Side-chain swaps in a nanobody against a DUF2384 protein

The target is a DUF2384 domain-containing protein from Gammaproteobacteria.

Target sequence: MTTDIWNPTQKSIQSSYVINMTFLQSIIQLMEDNDSLSVESLLTHEEQQKHRFIMQLPKEQWFAIKDSLSVDDIHLLIKFFTLAEMQFSDWTGKEKSPVIWLTKILRQKGKILEKELLLWIKENSSNKFLPYGAL

Starting nanobody, numbered sequentially along the chain: EVQLVESGGGLVQPGGSLRLSCAASDYISSFIYVGWYRQAPGKGREFVAAIRRSGKTAYADSVKGRFTISRDNSKNTVYLQMNSLRAEDTAVYYCAAVSKTDSLQEYWGQGTQVTVSS

However plausible, the structures and binding effects described here are computed, not measured.

1. R52Y+R53G replaces two arginines in the binder's CDR2. R52 forms salt bridges with target E32 and D73, hydrogen-bonds to Q25 and rests against I28 and Q29, while R53 contacts target Q29 and pairs with D33. In silico, the variant underperforms the starting design by a wide margin. No reliable binding pose emerges. Removing two positive charges from an acidic patch is the likely cause, though their shares cannot be separated. The starting design remains the incumbent.

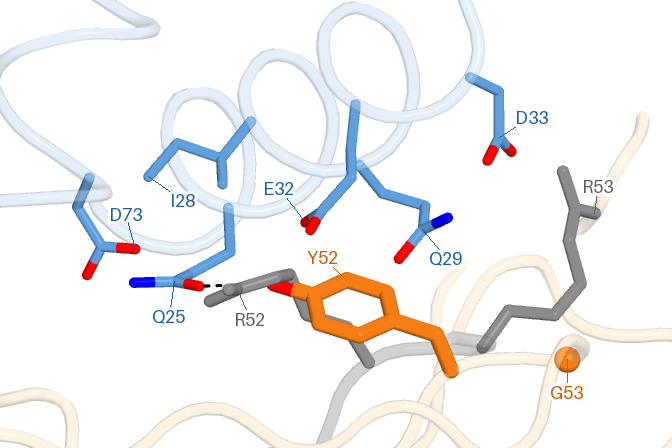
R52Y+R53G with target Q25, I28, Q29, E32, D33 and D73; in the close-ups, old side chains are gray, new ones orange and target residues blue. In every panel, a dashed line is a polar contact in that particular model; the discussion ignores those that don't recur across predictions.

2. S103F+L104V alters CDR3, where S103 only grazes target E46 and E47, and L104 lies against target F23 and E47. Predicted binding is sharply reduced, and both swaps are dropped. F103 makes little contact despite its size. V104 touches target E47 and forms a backbone hydrogen bond to it but does not reach F23, and binder K100 loses its salt bridge to E47. Lost hydrophobic cover on target F23 may contribute.

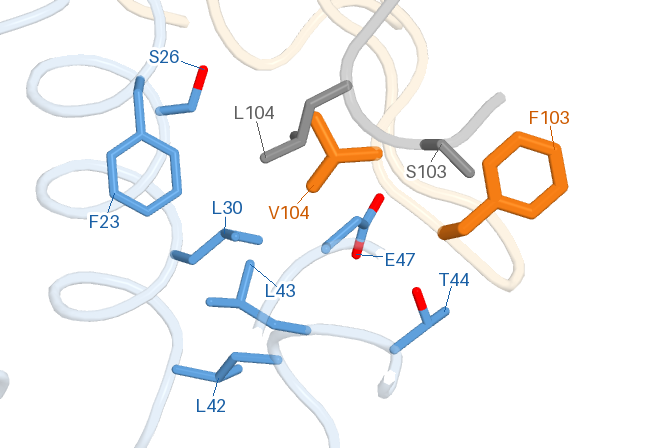
S103F+L104V among target F23, S26, L30, L42, L43, T44 and E47.

3. R52Y alone changes the arginine that bridges target E32 and D73, leaving binder R53 in place. This variant ranks far worse than the incumbent. It cannot be placed on the target with confidence, so this single swap is enough to disrupt the modelled complex. Tyrosine can hydrogen-bond, but presumably cannot stand in for a charged guanidinium group between two carboxylates.

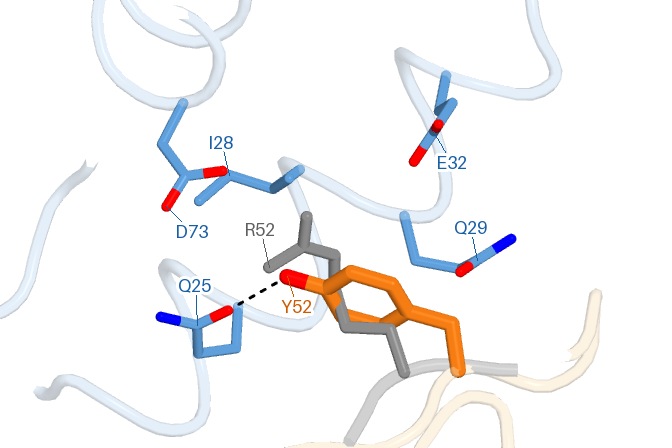
R52Y with target Q25, I28, Q29, E32 and D73.

4. I32L+L104I exchanges two side chains for their isomers. In CDR1, I32 touches target S26, Q29 and L30; in CDR3, L104 touches target F23 and E47. The pair is predicted to be neutral, and the incumbent stays. Both new residues keep the same partners, and I104 adds a backbone hydrogen bond to target E47. These sites appear to tolerate different branching when size and hydrophobicity are preserved.

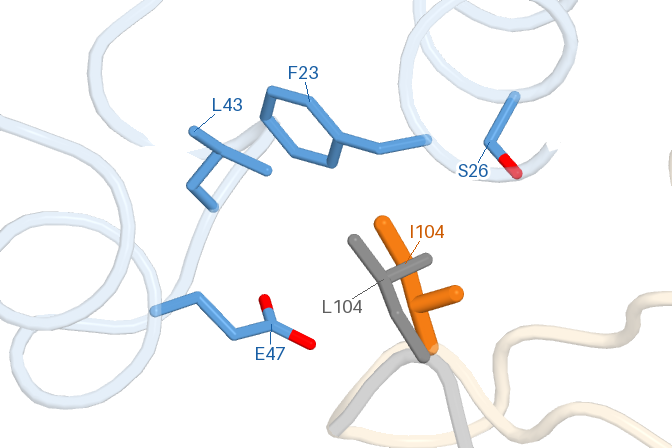
L104I beside target F23, S26, L43 and E47.

5. Y59L+S103E changes two peripheral residues: Y59 in CDR2 brushes target D67 and S68, and S103 brushes target E46 and E47. The variant outperforms the incumbent in silico and takes its place. The contacts do not explain why. L59 only skims target D67, E103 sits near the like charge of target E46, and binder I32 loses touch with L30. Neither swap can be credited individually.

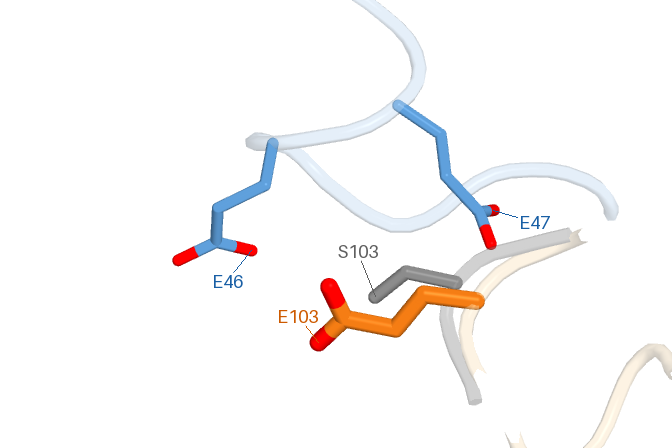
S103E near target E46 and E47.

6. R52L+E106D puts an aliphatic residue at the site facing target E32 and D73, and shortens the CDR3 glutamate that hydrogen-bonds to target N20 and T22. The combination is predicted to be strongly deleterious and is discarded. There is no dependable pose to inspect. Leucine can form neither of the R52 salt bridges, which may be sufficient explanation, so the effect of E106D remains unknown.

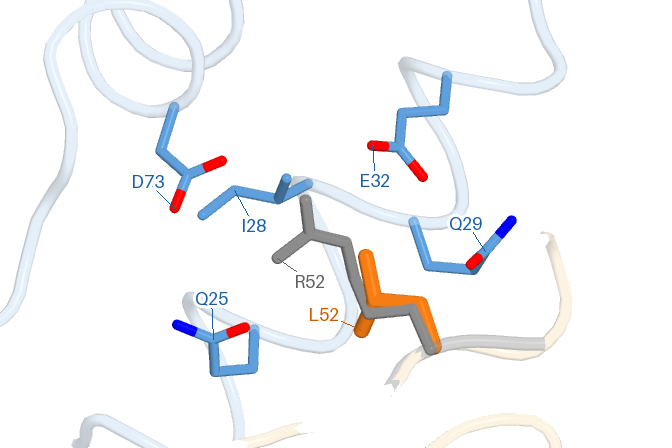
R52L, with the variant laid onto the earlier design's pose, beside target Q25, I28, Q29, E32 and D73.

7. I32A+Y33W shrinks one CDR1 residue and enlarges the next. In the incumbent, I32 rests on target S26, and Y33 on target T22 and Q25. The variant ranks far worse and is not kept. W33 retains the tyrosine's partners and adds a hydrogen bond to target S26, while A32 touches Q29 instead of S26. Elsewhere, binder S54 loses a hydrogen bond to target Q29, and binder K100 trades its links to L42 and E47 for a salt bridge with target D33. Redistributing bulk in CDR1 may unsettle the neighboring loops.

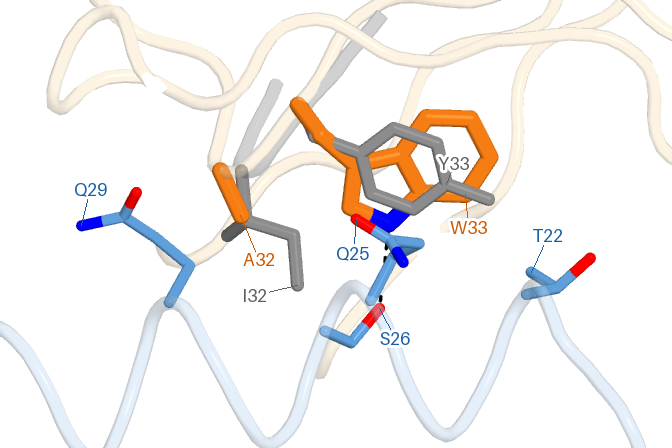
I32A+Y33W against target T22, Q25, S26 and Q29.

8. I32V+Y33V places valine at both of these positions, whose isoleucine and tyrosine face the target helix at S26 and at T22 and Q25, respectively. Predicted binding is improved, making this the incumbent. V32 contacts target S26 and Q29, and V33 contacts Q25 and S26. Binder R52 now also lies against Q25, and L59 and K64 gain hydrogen bonds to target S68 and D67, although some framework contacts disappear. A pair of compact side chains may let the helix settle more comfortably against the binder.

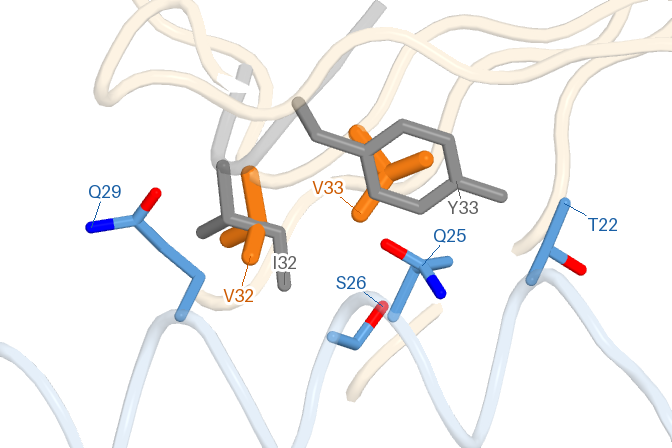
I32V+Y33V against target T22, Q25, S26 and Q29.

9. S99K introduces a positive charge at a CDR3 position with no persistent target contact. The swap is predicted to be beneficial and is carried forward. K99 has no stable partner on the target either, but the loop's contacts shift: L104 packs against target S26 in place of E47, K100 loses target L30 and its E47 salt bridge, and E103 approaches E47. These shifts offer no clear explanation. Longer-range attraction to the acidic target surface, or a changed loop shape, is possible.

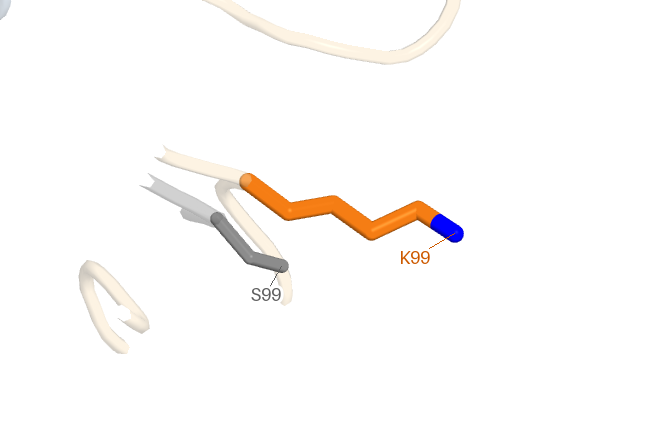
S99K, with no target residue near enough to be drawn.

10. R52H+L104N alters both CDR2 and CDR3. R52 holds target E32 and D73 along with Q25, I28 and Q29, while L104 lies on target F23 and S26 and makes a backbone hydrogen bond to E47. The variant underperforms heavily in silico, leaving the incumbent unchanged. Its placement on the target is uncertain. Histidine is shorter than arginine and mostly uncharged, and asparagine is a polar substitute at a hydrophobic contact, so either could be responsible.

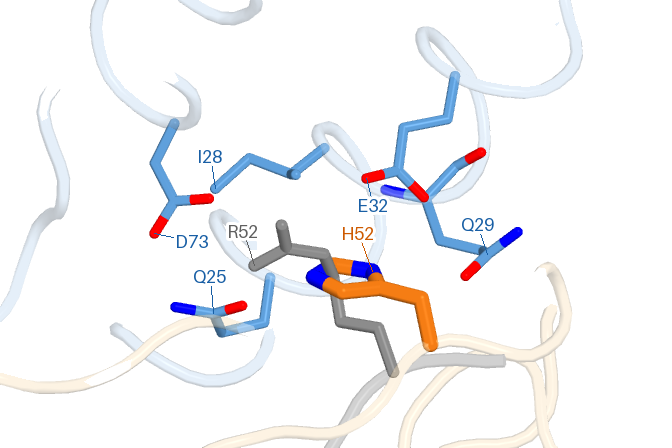
R52H with target Q25, I28, Q29, E32 and D73.

11. V98S+K100Y replaces the CDR3 valine that touches target T22 and the lysine that hydrogen-bonds to the backbone of target L42. Predicted binding is greatly reduced, and the pair is rejected. No convincing complex is modelled. Serine offers less nonpolar surface, and tyrosine lacks the charge and flexibility of lysine; both are plausible costs, but this variant cannot distinguish them.

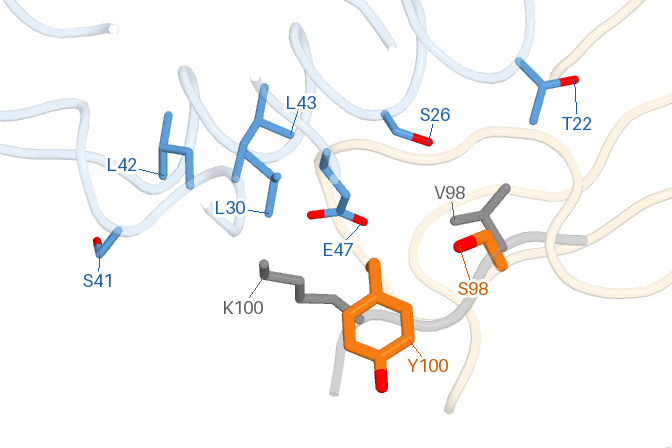
V98S+K100Y, with the variant laid onto the earlier design's pose, among target T22, S26, L30, S41, L42, L43 and E47.

12. V32I+V33Y restores the original CDR1 in the current background, where V32 touches target S26 and Q29 and V33 touches Q25. The reversion ranks far worse, so the valines stay. I32 contacts target S26 and L30, Y33 contacts T22 and Q25, and binder K100 recovers its salt bridge to target E47. Regaining contacts evidently does not ensure a better prediction. The result agrees with variant 8 and suggests that the smaller pair fits this helix better.

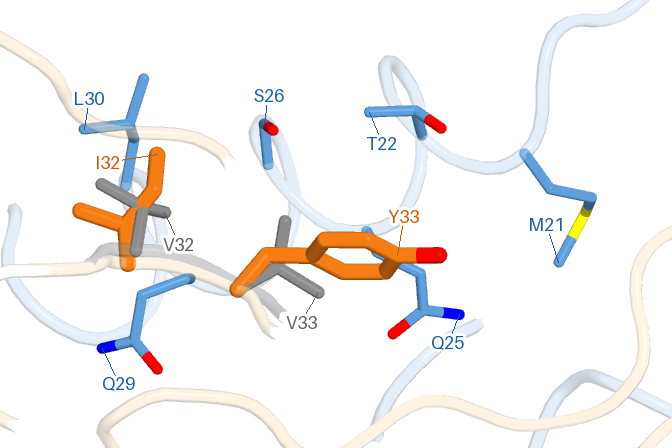
V32I+V33Y beside target M21, T22, Q25, S26, Q29 and L30.

13. R52W+S54Y brings two aromatic rings into CDR2, replacing the arginine paired with target E32 and D73 and the serine that hydrogen-bonds to target Q29 and E32. The predicted effect is strongly deleterious, and the incumbent stands. No trustworthy pose is found. As with tyrosine, leucine and histidine at position 52, the missing arginine is the likeliest cause. Y54 might add crowding, but its effect is not isolated.

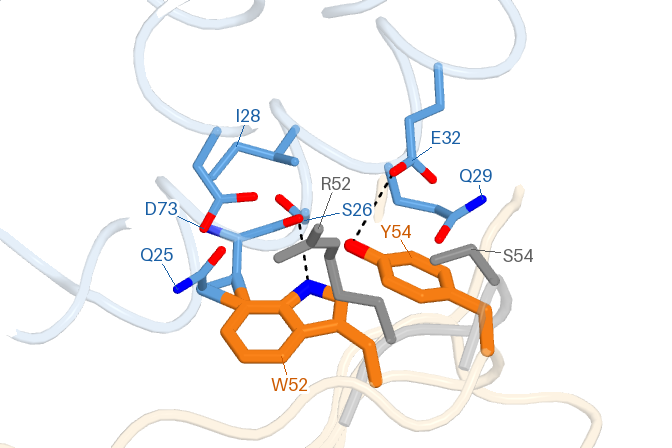
R52W+S54Y with target Q25, S26, I28, Q29, E32 and D73.

14. E103L removes the binder carboxylate that lies near target E46 and E47. Predicted binding is essentially unchanged, so E103 is retained. L103 settles against target F23, S26 and E47, with a backbone hydrogen bond to E47. Meanwhile, binder L104 loses F23, K100 loses its bond to target L42, and binder D102 comes close to E47. The loop seems to exchange one leucine for another on F23, and one charge repulsion for another, with little net effect.

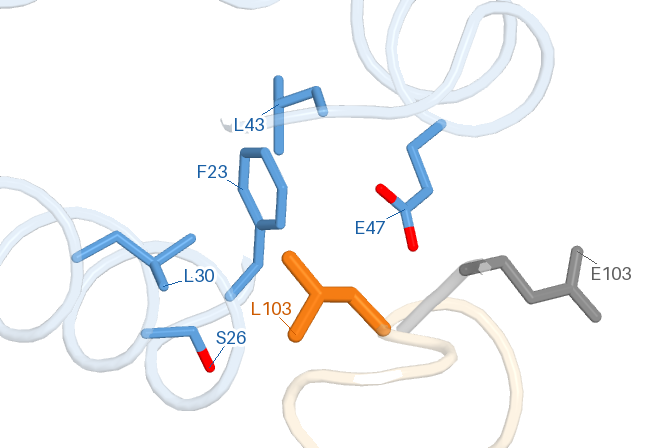
E103L, with the old binder laid onto the new pose, beside target F23, S26, L30, L43 and E47.

15. V33Y+L59Y reinstates two original tyrosines. V33 touches target Q25, and L59 hydrogen-bonds through its backbone to target S68. In silico the variant greatly underperforms the incumbent and is set aside. Y33 contacts target T22 and Q25, and Y59 keeps the backbone bond, so no lost contact accounts for the drop. Variants 7 and 12 also place an aromatic residue at binder position 33, which points to bulk there, although each includes a second swap.

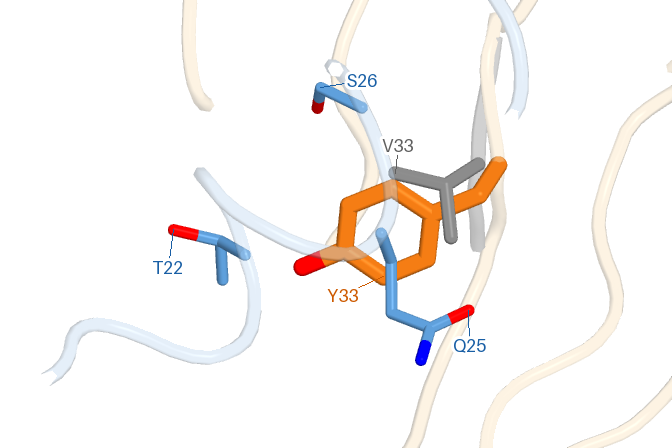
V33Y against target T22, Q25 and S26.

16. A58G removes a methyl group from a CDR2 residue in only glancing contact with target Q25 and S68. The variant ranks worse, and alanine is kept. G58 is just as marginal to the interface, and binder A50 gains a contact with Q25, so the contacts give no evident reason. Glycine may make this stretch of backbone too flexible.

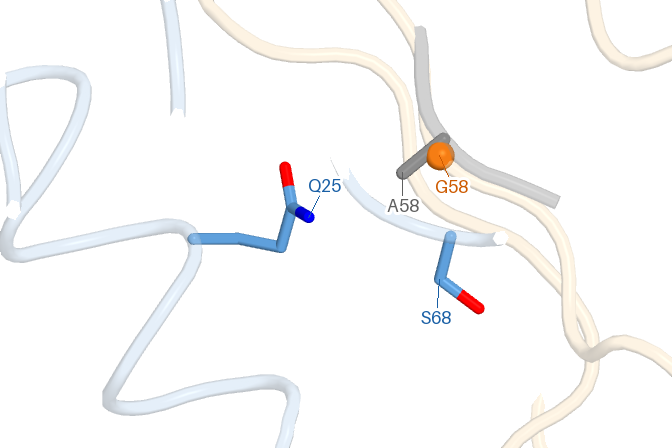
A58G near target Q25 and S68.

17. L104K puts a charge in place of the leucine that covers target F23 and S26 and makes a backbone hydrogen bond to E47. The swap is predicted to be highly deleterious and is not adopted. K104 finds no lasting contact, even with acidic target residues nearby, and new contacts from binder V32, Y37 and V98 do not compensate. This site probably depends more on nonpolar contact with F23 than on charge pairing.

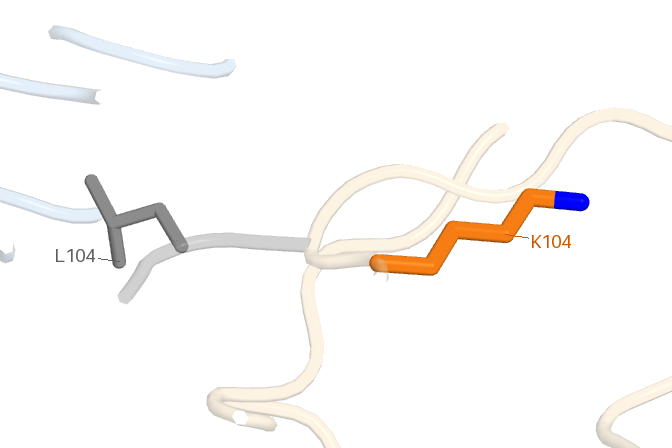
L104K, with the old binder laid onto the new pose and no target residue near enough to be drawn.

The best design overall is variant 9, which carries I32V+Y33V+Y59L+S99K+S103E. It ranks far better than the starting nanobody, and its interface is predicted with confidence.

Final sequence: EVQLVESGGGLVQPGGSLRLSCAASDYISSFVVVGWYRQAPGKGREFVAAIRRSGKTALADSVKGRFTISRDNSKNTVYLQMNSLRAEDTAVYYCAAVKKTDELQEYWGQGTQVTVSS

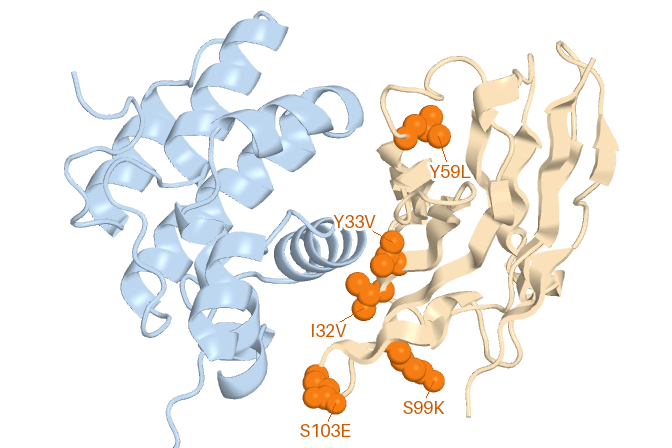
The final complex, with the target pale blue, the binder pale orange and side chains that differ from the start as orange spheres.

The predictions favor a binder whose CDR2 meets the target's acidic patch with positive charge. R52 is central, bridging target E32 and D73: every variant lacking it loses a reliable pose, although only R52Y is tested alone. Around it, binder R53 pairs with target D33, K56 pairs with target E32, and the small, polar S54 hydrogen-bonds to Q29 and E32.

Against target Q25, S26 and Q29, the predictions favor compact aliphatic residues at binder positions 32 and 33, with paired valines the best combination tried. In CDR3 they favor a leucine-sized hydrophobic residue at 104 to cover target F23. Binder V98 and K100, which contact target T22 and L42, are best kept on the evidence of their joint replacement, and framework Y37 and F47 add untested aromatic contacts with target T22 and M21. Binder K99, A58 and the L59 and E103 combination are also preferred, for reasons the contacts leave open, and position 103 accepts leucine about equally well.

The changes to avoid, as modelled, are replacing R52, putting lysine at 104 or otherwise uncovering target F23, introducing glycine at 58 and, probably, placing a large aromatic residue at binder position 33.